# Mutating a nanobody against a phage associated protein

A phenylalanine on a helix marked one side of the binding site on the target, a phage associated protein. The rest of the site spread across neighbouring loops and strands, and the binder was a nanobody of 119 residues.

Target sequence: MISEELIAKQRREGMRWNIINTLNKARPHTTCETFLLDIMNAIYPQTTALELRQQLDYLADRKMIELNKAPHGLWFADLTSLGVDIAEYTVDCRPGIARPEKVWS

Starting nanobody: EVQLLESGGGEVQPGGSLRLSCAASGFTVSNSLVSWYRQAPGKQREWVSVIDSFGSTGYAESVKGRFTISRDNAKNTLYLQMSSLRAEDTAVYYCAKEVVTKSSHTIYWGQGTLVTVKP

Co-folded model of the target and the binder:
């Protein structure tokens, strides 16, 4: 029986990777949380803004992204150089991020 | 030159509807982050709604479910469909283009259009 805690952990760690990957594909443009939320909902149904913001805060605290929390209340994100290196597999991934193994083609 | 020209404001009764338009020139609406703001008498200008270059939208909590932002890329025009209007929606409404980078947040403003919700 798969525990709810394991499912929640895999969801958080998967979302963190998918945020990083989405931001890498959006470069060099700063990405609004509205787009991130749409993408996360396509992958993880019923993703809330709170859930997304928790993962954005996690990634920013660990210096993988920079957040601009605008005065009107929307959040904008960019990858740091570390975030780019993680997204492009030039460094080892960090614990807490479910980066898939790279498949060379 | 970036220009934004709002129209469609006017008087309306509570529960009524209005559609605001914002004709844009000097940039392409579909490639931009564009927003509506409003400023009630004696208050600070506040954000109302946004549509980003990917077409994703956001709304202030006070207007969710009542207001809809949209755009017409062929006309290079931004819209705000307002319904179930209330007295507290009375304000000058501004169209805006927002340019956000890692280190800056620049906003280009229209001149505004007045919406009055009569009691």
């Amino acid at each position: 029986m798969i525990s709810e805690e394991l499912i929640a952990k895999q969801r958080r760690e998967g979302m963190r990777w998918n945020i990083i990957n989405t931001l890498n594909k959006a470069r060099p443009h700063t990405t609004c949380e509205t787009f991130l939320l749409d993408i996360m909902n396509a992958i993880y149904p019923q993703t809330t803004a709170l859930e997304l913001r928790q993962q954005l805060d996690y990634l920013a605290d660990r210096k993988m992204i920079e957040l601009n929390k605008a005065p009107h209340g929307l959040w904008f994100a960019d990858l740091t150089s570390l975030g780019v290196d993680i997204a492009e597999y030039t460094v080892d991934c960090r614990p807490g991020i479910a980066r898939p193994e790279k498949v060379w083609s | 030159e970036v220009q934004l020209l709002e129209s469609g404001g006017g008087e309306v009764q509570p529960g009524g509807s209005l559609r605001l338009s914002c004709a844009a020139s000097g940039f392409t609406v579909s490639n931009s982050l564009v927003s509506w703001y409003r400023q009630a008498p004696g208050k600070q200008r506040e954000w109302v709604s946004v549509i980003d270059s990917f077409g994703s939208t956001g709304y202030a909590e006070s207007v969710k479910g009542r207001f809809t932002i949209s755009r017409d890329n062929a006309k290079n025009t931004l819209y705000l469909q307002m319904s179930s209007l209330r007295a507290e929606d009375t304000a000058v409404y501004y169209c805006a283009k927002e340019v956000v980078t890692k280190s800056s947040h620049t906003i280009y403003w229209g001149q505004g259009t007045l919406v009055t919700v009569k009691p």

All structures and effects on binding were computed, not measured, and reflect a prediction of how well the two proteins fit. Residues are numbered sequentially along each chain, without an antibody scheme, and belong to the binder unless assigned to the target. Each step began from the best design so far, and only improvements were carried forward.

## Step 1: F54->N, S56->I and E98->H

In CDR2, F54 rested against target F35, while S56 touched target T34 and F35 and hydrogen-bonded to target D38. E98, in CDR3, had no steady partner. The predicted consequence of replacing all three was greatly weakened binding. No reliable binding orientation emerged, possibly because an aromatic contact and a hydroxyl were removed together.

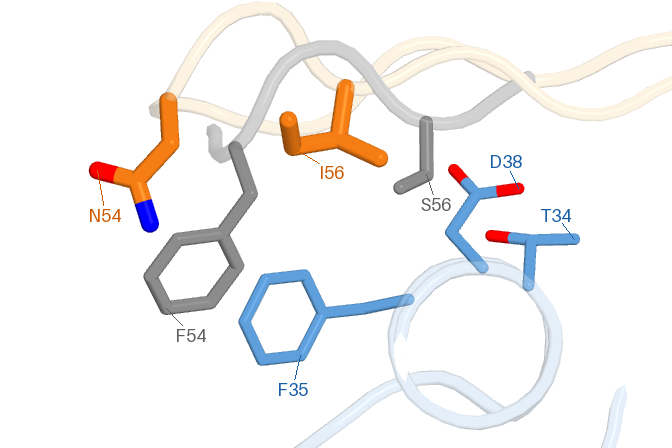
S56->I and F54->N near target T34, F35 and D38, with old side chains gray, new ones orange and target residues blue. These views use one predicted model apiece and draw its polar contacts as dashes; some don't hold up in repeat predictions, and the text doesn't count them.

## Step 2: L33->N, K102->R and H105->F

L33 in CDR1 lay against target C32 and F76. In CDR3, K102 touched target D78 and H105 touched target F76. As far as predicted binding went, these mutations were beneficial, and all three were kept.

N33 only grazed target F76, while F105 settled against target A70, P71 and H72, a plausible seat for a nonpolar ring. R102 retained the contact with target D78, adding a salt bridge to target E66 and a hydrogen bond to the backbone of target L79. Elsewhere, D52, F54 and T101 gained contacts with target C32, A26 and N68, respectively. This step alone could not apportion the credit.

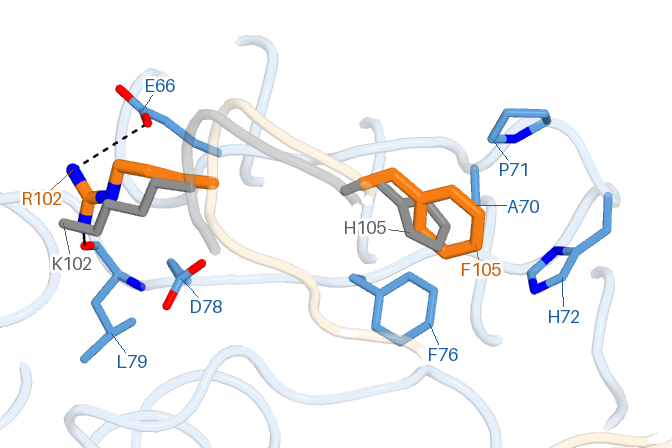
K102->R and H105->F with target E66, A70, P71, H72, F76, D78 and L79.

## Step 3: V34->M, T106->P and I107->V

Neither V34 in CDR1 nor T106 and I107 in CDR3 touched the target steadily. With these mutations, the nanobody was predicted to bind much less readily. The new residues also made no steady contact, but T101 lost its bond to target N68, and R102 let go of target D78 and L79. Despite a few contacts gained elsewhere, this suggested an unfavorable reshaping of CDR3.

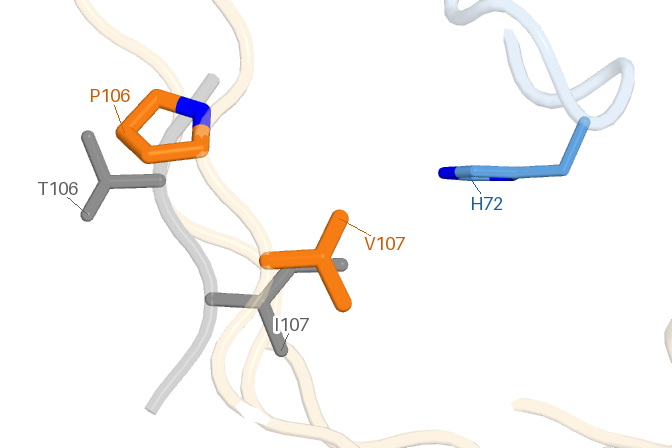
I107->V and T106->P with target H72.

## Step 4: R102->K

R102 engaged target E66, D78 and L79. Under the return to lysine, predicted affinity hardly moved, and arginine stayed. K102 merely brushed target T30, E66, N68 and D78. Arginine's specific bonds therefore seemed dispensable, and the gain in step 2 probably owed more to the other two mutations.

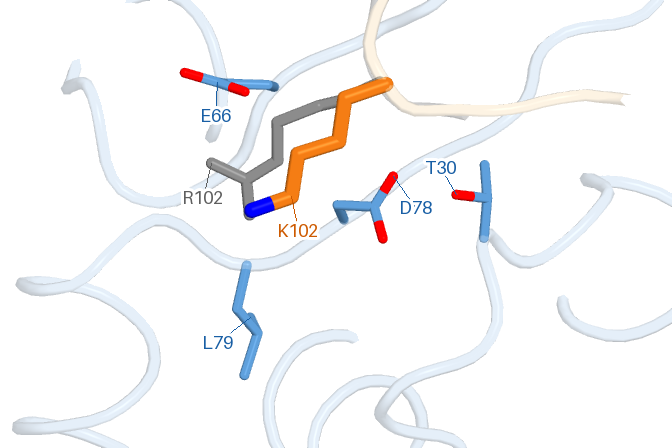
R102->K with target T30, E66, D78 and L79.

## Step 5: S53->H

S53 in CDR2 had no steady contact. The consequence of histidine here was weaker predicted binding. H53 nevertheless packed against target H29 and hydrogen-bonded to it. Perhaps the new bond did not repay the cost of partly burying a polar ring.

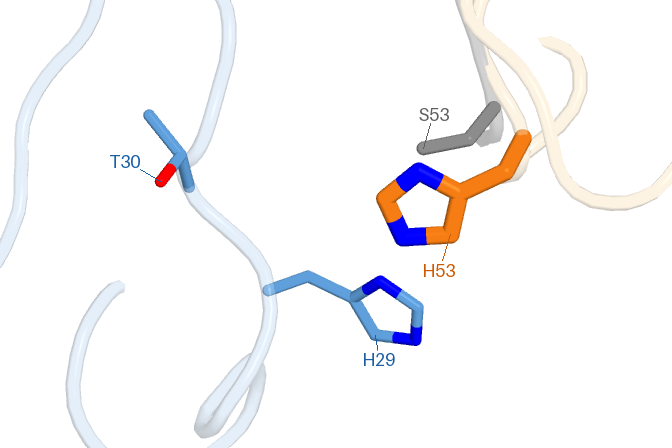
S53->H beside target H29 and T30.

## Step 6: N33->V, V50->Y and R102->N

N33 grazed target F76, V50 in CDR2 sat against target L74, and R102 paired with target E66. For modelled binding, the combination was severely detrimental. The nanobody could not be placed with confidence. Tyrosine may have crowded target L74, although the lost positive charge was another candidate.

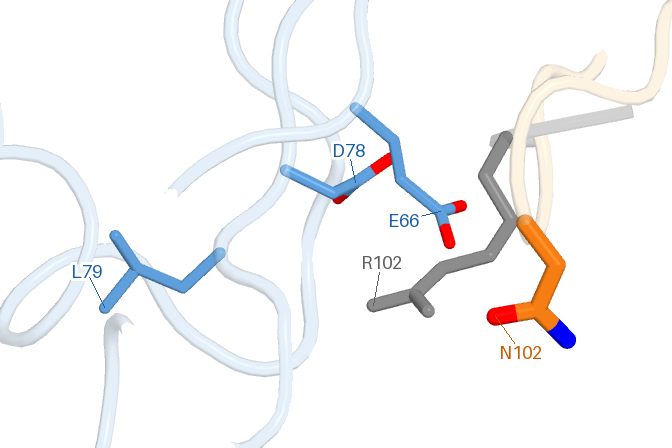
R102->N with target E66, D78 and L79.

## Step 7: D52->T

D52 in CDR2 touched target C32 and hydrogen-bonded to target T34 and the backbone of target F35. Carrying threonine instead, the nanobody was expected to bind far less readily.

T52 kept only the contact with target C32. S56 took over both hydrogen bonds but gave up its own to target D38. A carboxylate is well suited to accepting bonds from backbone amides near the start of a helix, which likely explained the preference for aspartate.

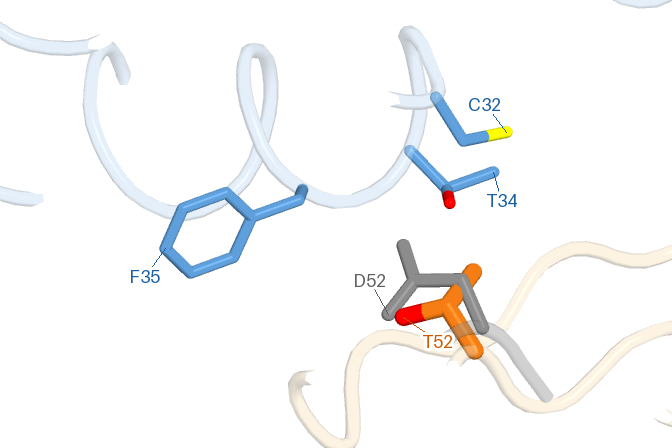
D52->T with target C32, T34 and F35.

## Step 8: F54->Y, S56->N and S103->Y

F54 nestled among target A26, H29 and F35, S56 bonded to target D38, and S103 in CDR3 brushed target N68. Under these mutations, computed affinity fell steeply. No dependable complex was predicted. Each replacement was larger, so crowding was a possible cause.

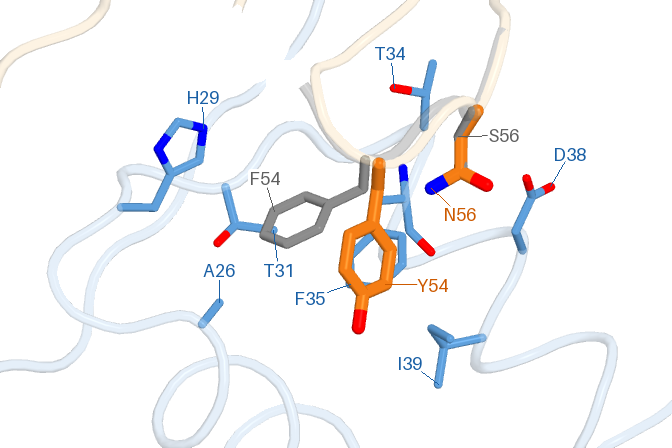
F54->Y and S56->N, laid onto the earlier design's pose, near target A26, H29, T34, F35 and D38.

## Step 9: V50->A, S53->F and R102->G

V50 touched target L74, S53 lacked a steady partner, and R102 reached target E66, D78 and L79. The predicted result was much weaker binding. F53 met target H29, but A50 and G102 kept only faint contacts. Trimming two side chains may have outweighed anything the ring offered.

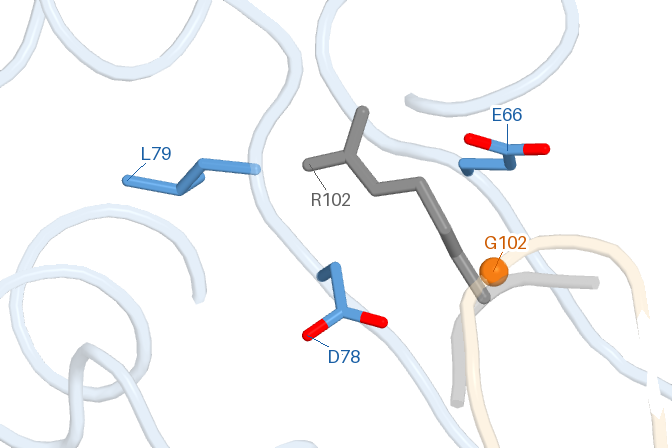
R102->G with target E66, D78 and L79.

## Step 10: N31->H, T101->L and R102->H

N31 in CDR1 made no steady contact, T101 in CDR3 had a backbone hydrogen bond with target N68, and R102 paired with target E66. In terms of predicted binding, this set was strongly detrimental. L101 lost the bond, H102 only skimmed target N68, and H31 found no partner. CDR3 had probably loosened its hold on the target's strands.

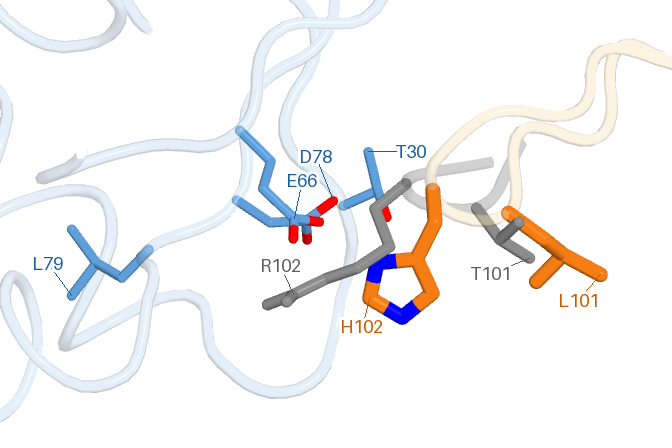
R102->H and T101->L with target T30, E66, D78 and L79.

## Step 11: S53->I

S53 still had no steady contact. Given isoleucine there, the nanobody was predicted to bind more readily, and this became the best design so far. I53 lay against target H29. Histidine had reached the same residue with the opposite outcome, suggesting that this spot preferred a nonpolar surface to a hydrogen-bonding ring.

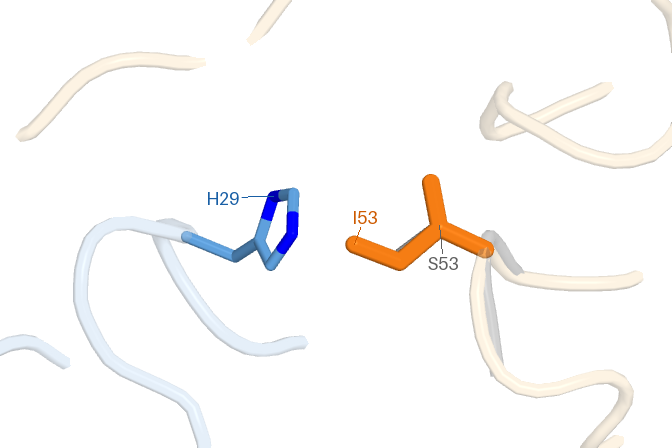
S53->I beside target H29.

## Step 12: S104->T

S104 in CDR3 made a backbone hydrogen bond with target N68. Under the change to threonine, predicted affinity stayed about level, and serine was retained. The bond persisted, as might be expected of a main-chain interaction after a conservative mutation.

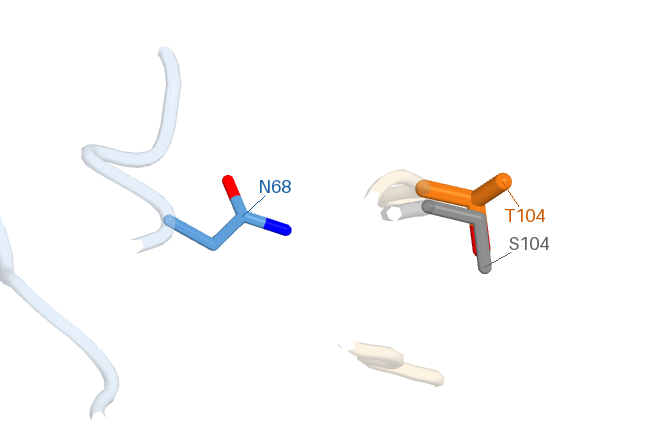
S104->T beside target N68.

## Step 13: N33->I, R102->Y and F105->R

N33 brushed target F76, R102 paired with target E66, and F105 covered target A70, P71 and H72. The computed consequence was sharply weakened binding. No trustworthy orientation was found. Removing a positive charge from an acidic patch while placing one on a largely nonpolar patch may have mismatched both.

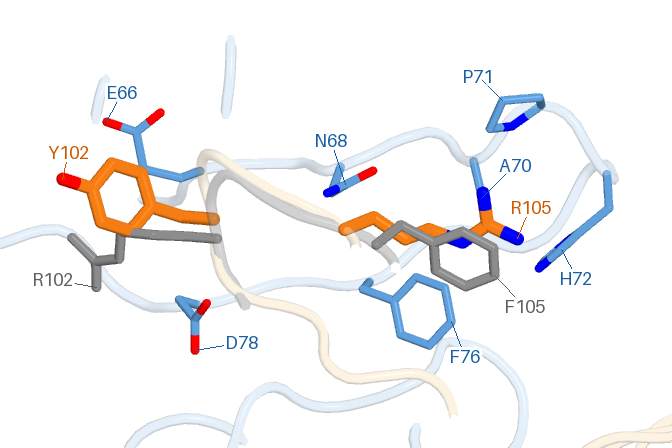
R102->Y and F105->R with target E66, N68, A70, P71, H72, F76 and D78.

## Step 14: N33->M, D52->Q and F105->T

N33 lightly touched target F76, D52 bonded to target T34 and F35, and F105 lay across target A70, P71 and H72. As far as modelled binding went, the trio was highly detrimental. The complex was too uncertain to show contacts, but step 7 suggested that losing the aspartate could have sufficed.

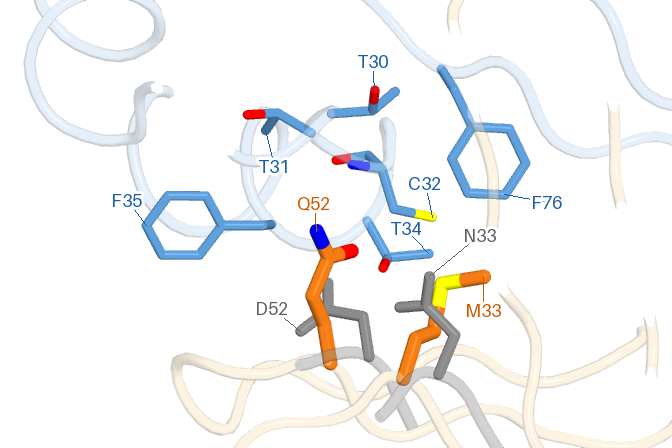
D52->Q and N33->M with target T30, T31, C32, T34, F35 and F76.

## Step 15: S30->G

S30 in CDR1 made no steady contact. With glycine, the nanobody was expected to bind much as before, and the mutation was not kept. G30 had no partner either, consistent with a position outside the interface.

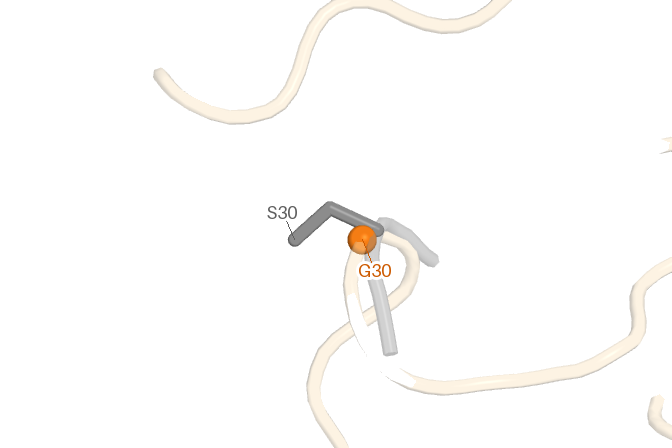
S30->G, with no target residue close enough to be drawn.

## Step 16: D52->S, T101->I and F105->Y

D52 bonded to target T34 and F35, T101 bonded to target N68, and F105 touched target A70, P71 and H72. Under these mutations, predicted affinity dropped a long way.

S52 kept only glancing contacts, I101 lost the backbone bond, and Y105 traded target H72 for target F76. S56 again left target D38 for the aspartate's former partners. This echo of step 7 implicated position 52 without clearing the other two.

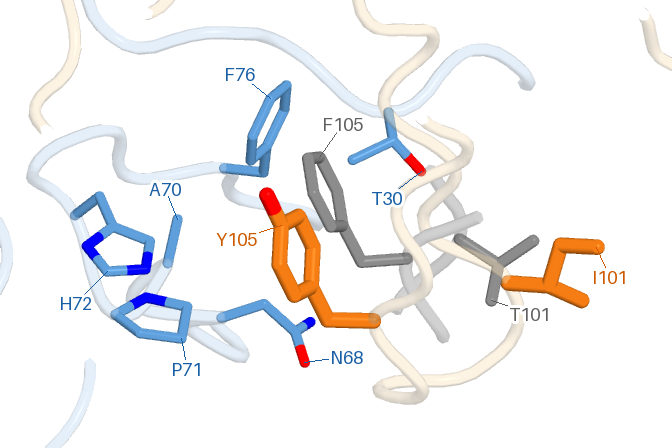
F105->Y and T101->I with target T30, N68, A70, P71, H72 and F76.

## Step 17: F54->M, S56->T and T57->I

In CDR2, F54 touched target A26, H29 and F35, S56 bonded to target D38, and T57 grazed target T34. The predicted consequence was far weaker binding, with no reliable placement of the nanobody. As in steps 1 and 8, the fit against the helix had probably suffered, but F54 and S56 were never changed separately.

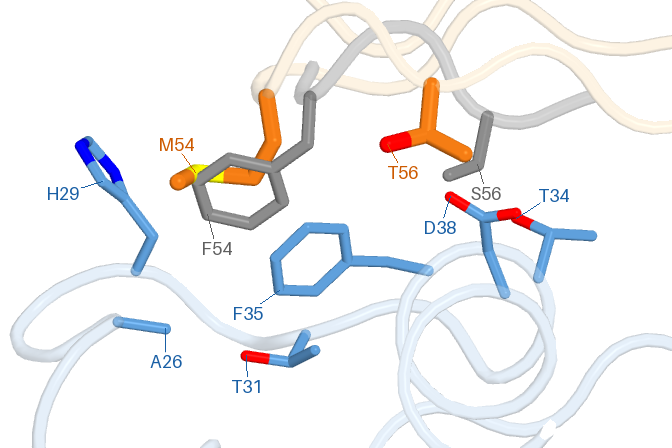
S56->T and F54->M near target A26, H29, T31, T34, F35 and D38.

## The final design: L33->N, S53->I, K102->R and H105->F

The best design overall came from step 11. It was predicted to bind far better than the starting nanobody, with moderate confidence in the modelled interface.

Final sequence: EVQLLESGGGEVQPGGSLRLSCAASGFTVSNSNVSWYRQAPGKQREWVSVIDIFGSTGYAESVKGRFTISRDNAKNTLYLQMSSLRAEDTAVYYCAKEVVTRSSFTIYWGQGTLVTVKP

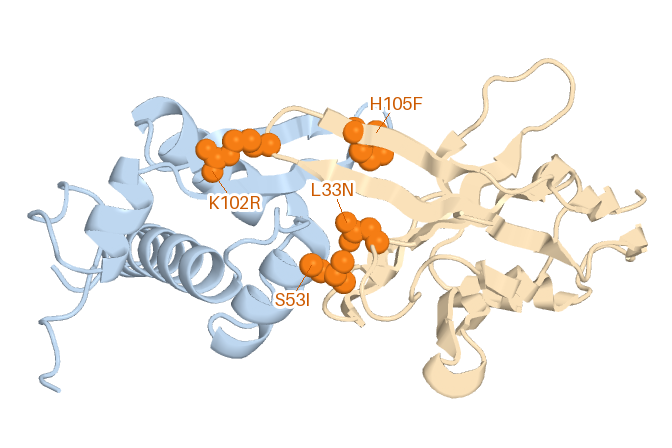
The final complex, with the target pale blue, the binder pale orange and side chains that differ from the start as orange spheres.

## What this target wanted from a binder

In CDR2, the predictions most clearly favored aspartate at 52, bonding to target T34 and F35, and nonpolar isoleucine at 53, against target H29. Combined mutations gave less direct support to phenylalanine at 54 and a small serine at 56 beside the helix.

In CDR3, they favored phenylalanine at 105 near target P71, although it was never tested alone, and either arginine or lysine at 102 near the acidic target E66 and D78. T101 and S104 supplied backbone bonds with target N68, while Y37, W47, V50, E98 and V100 covered target H72, L74 and F76.

The predictions argued against replacing D52 or placing histidine at 53. Less certainly, they also disfavored changing F54 and S56 together, removing the positive charge at 102, and disturbing the residues that shape CDR3.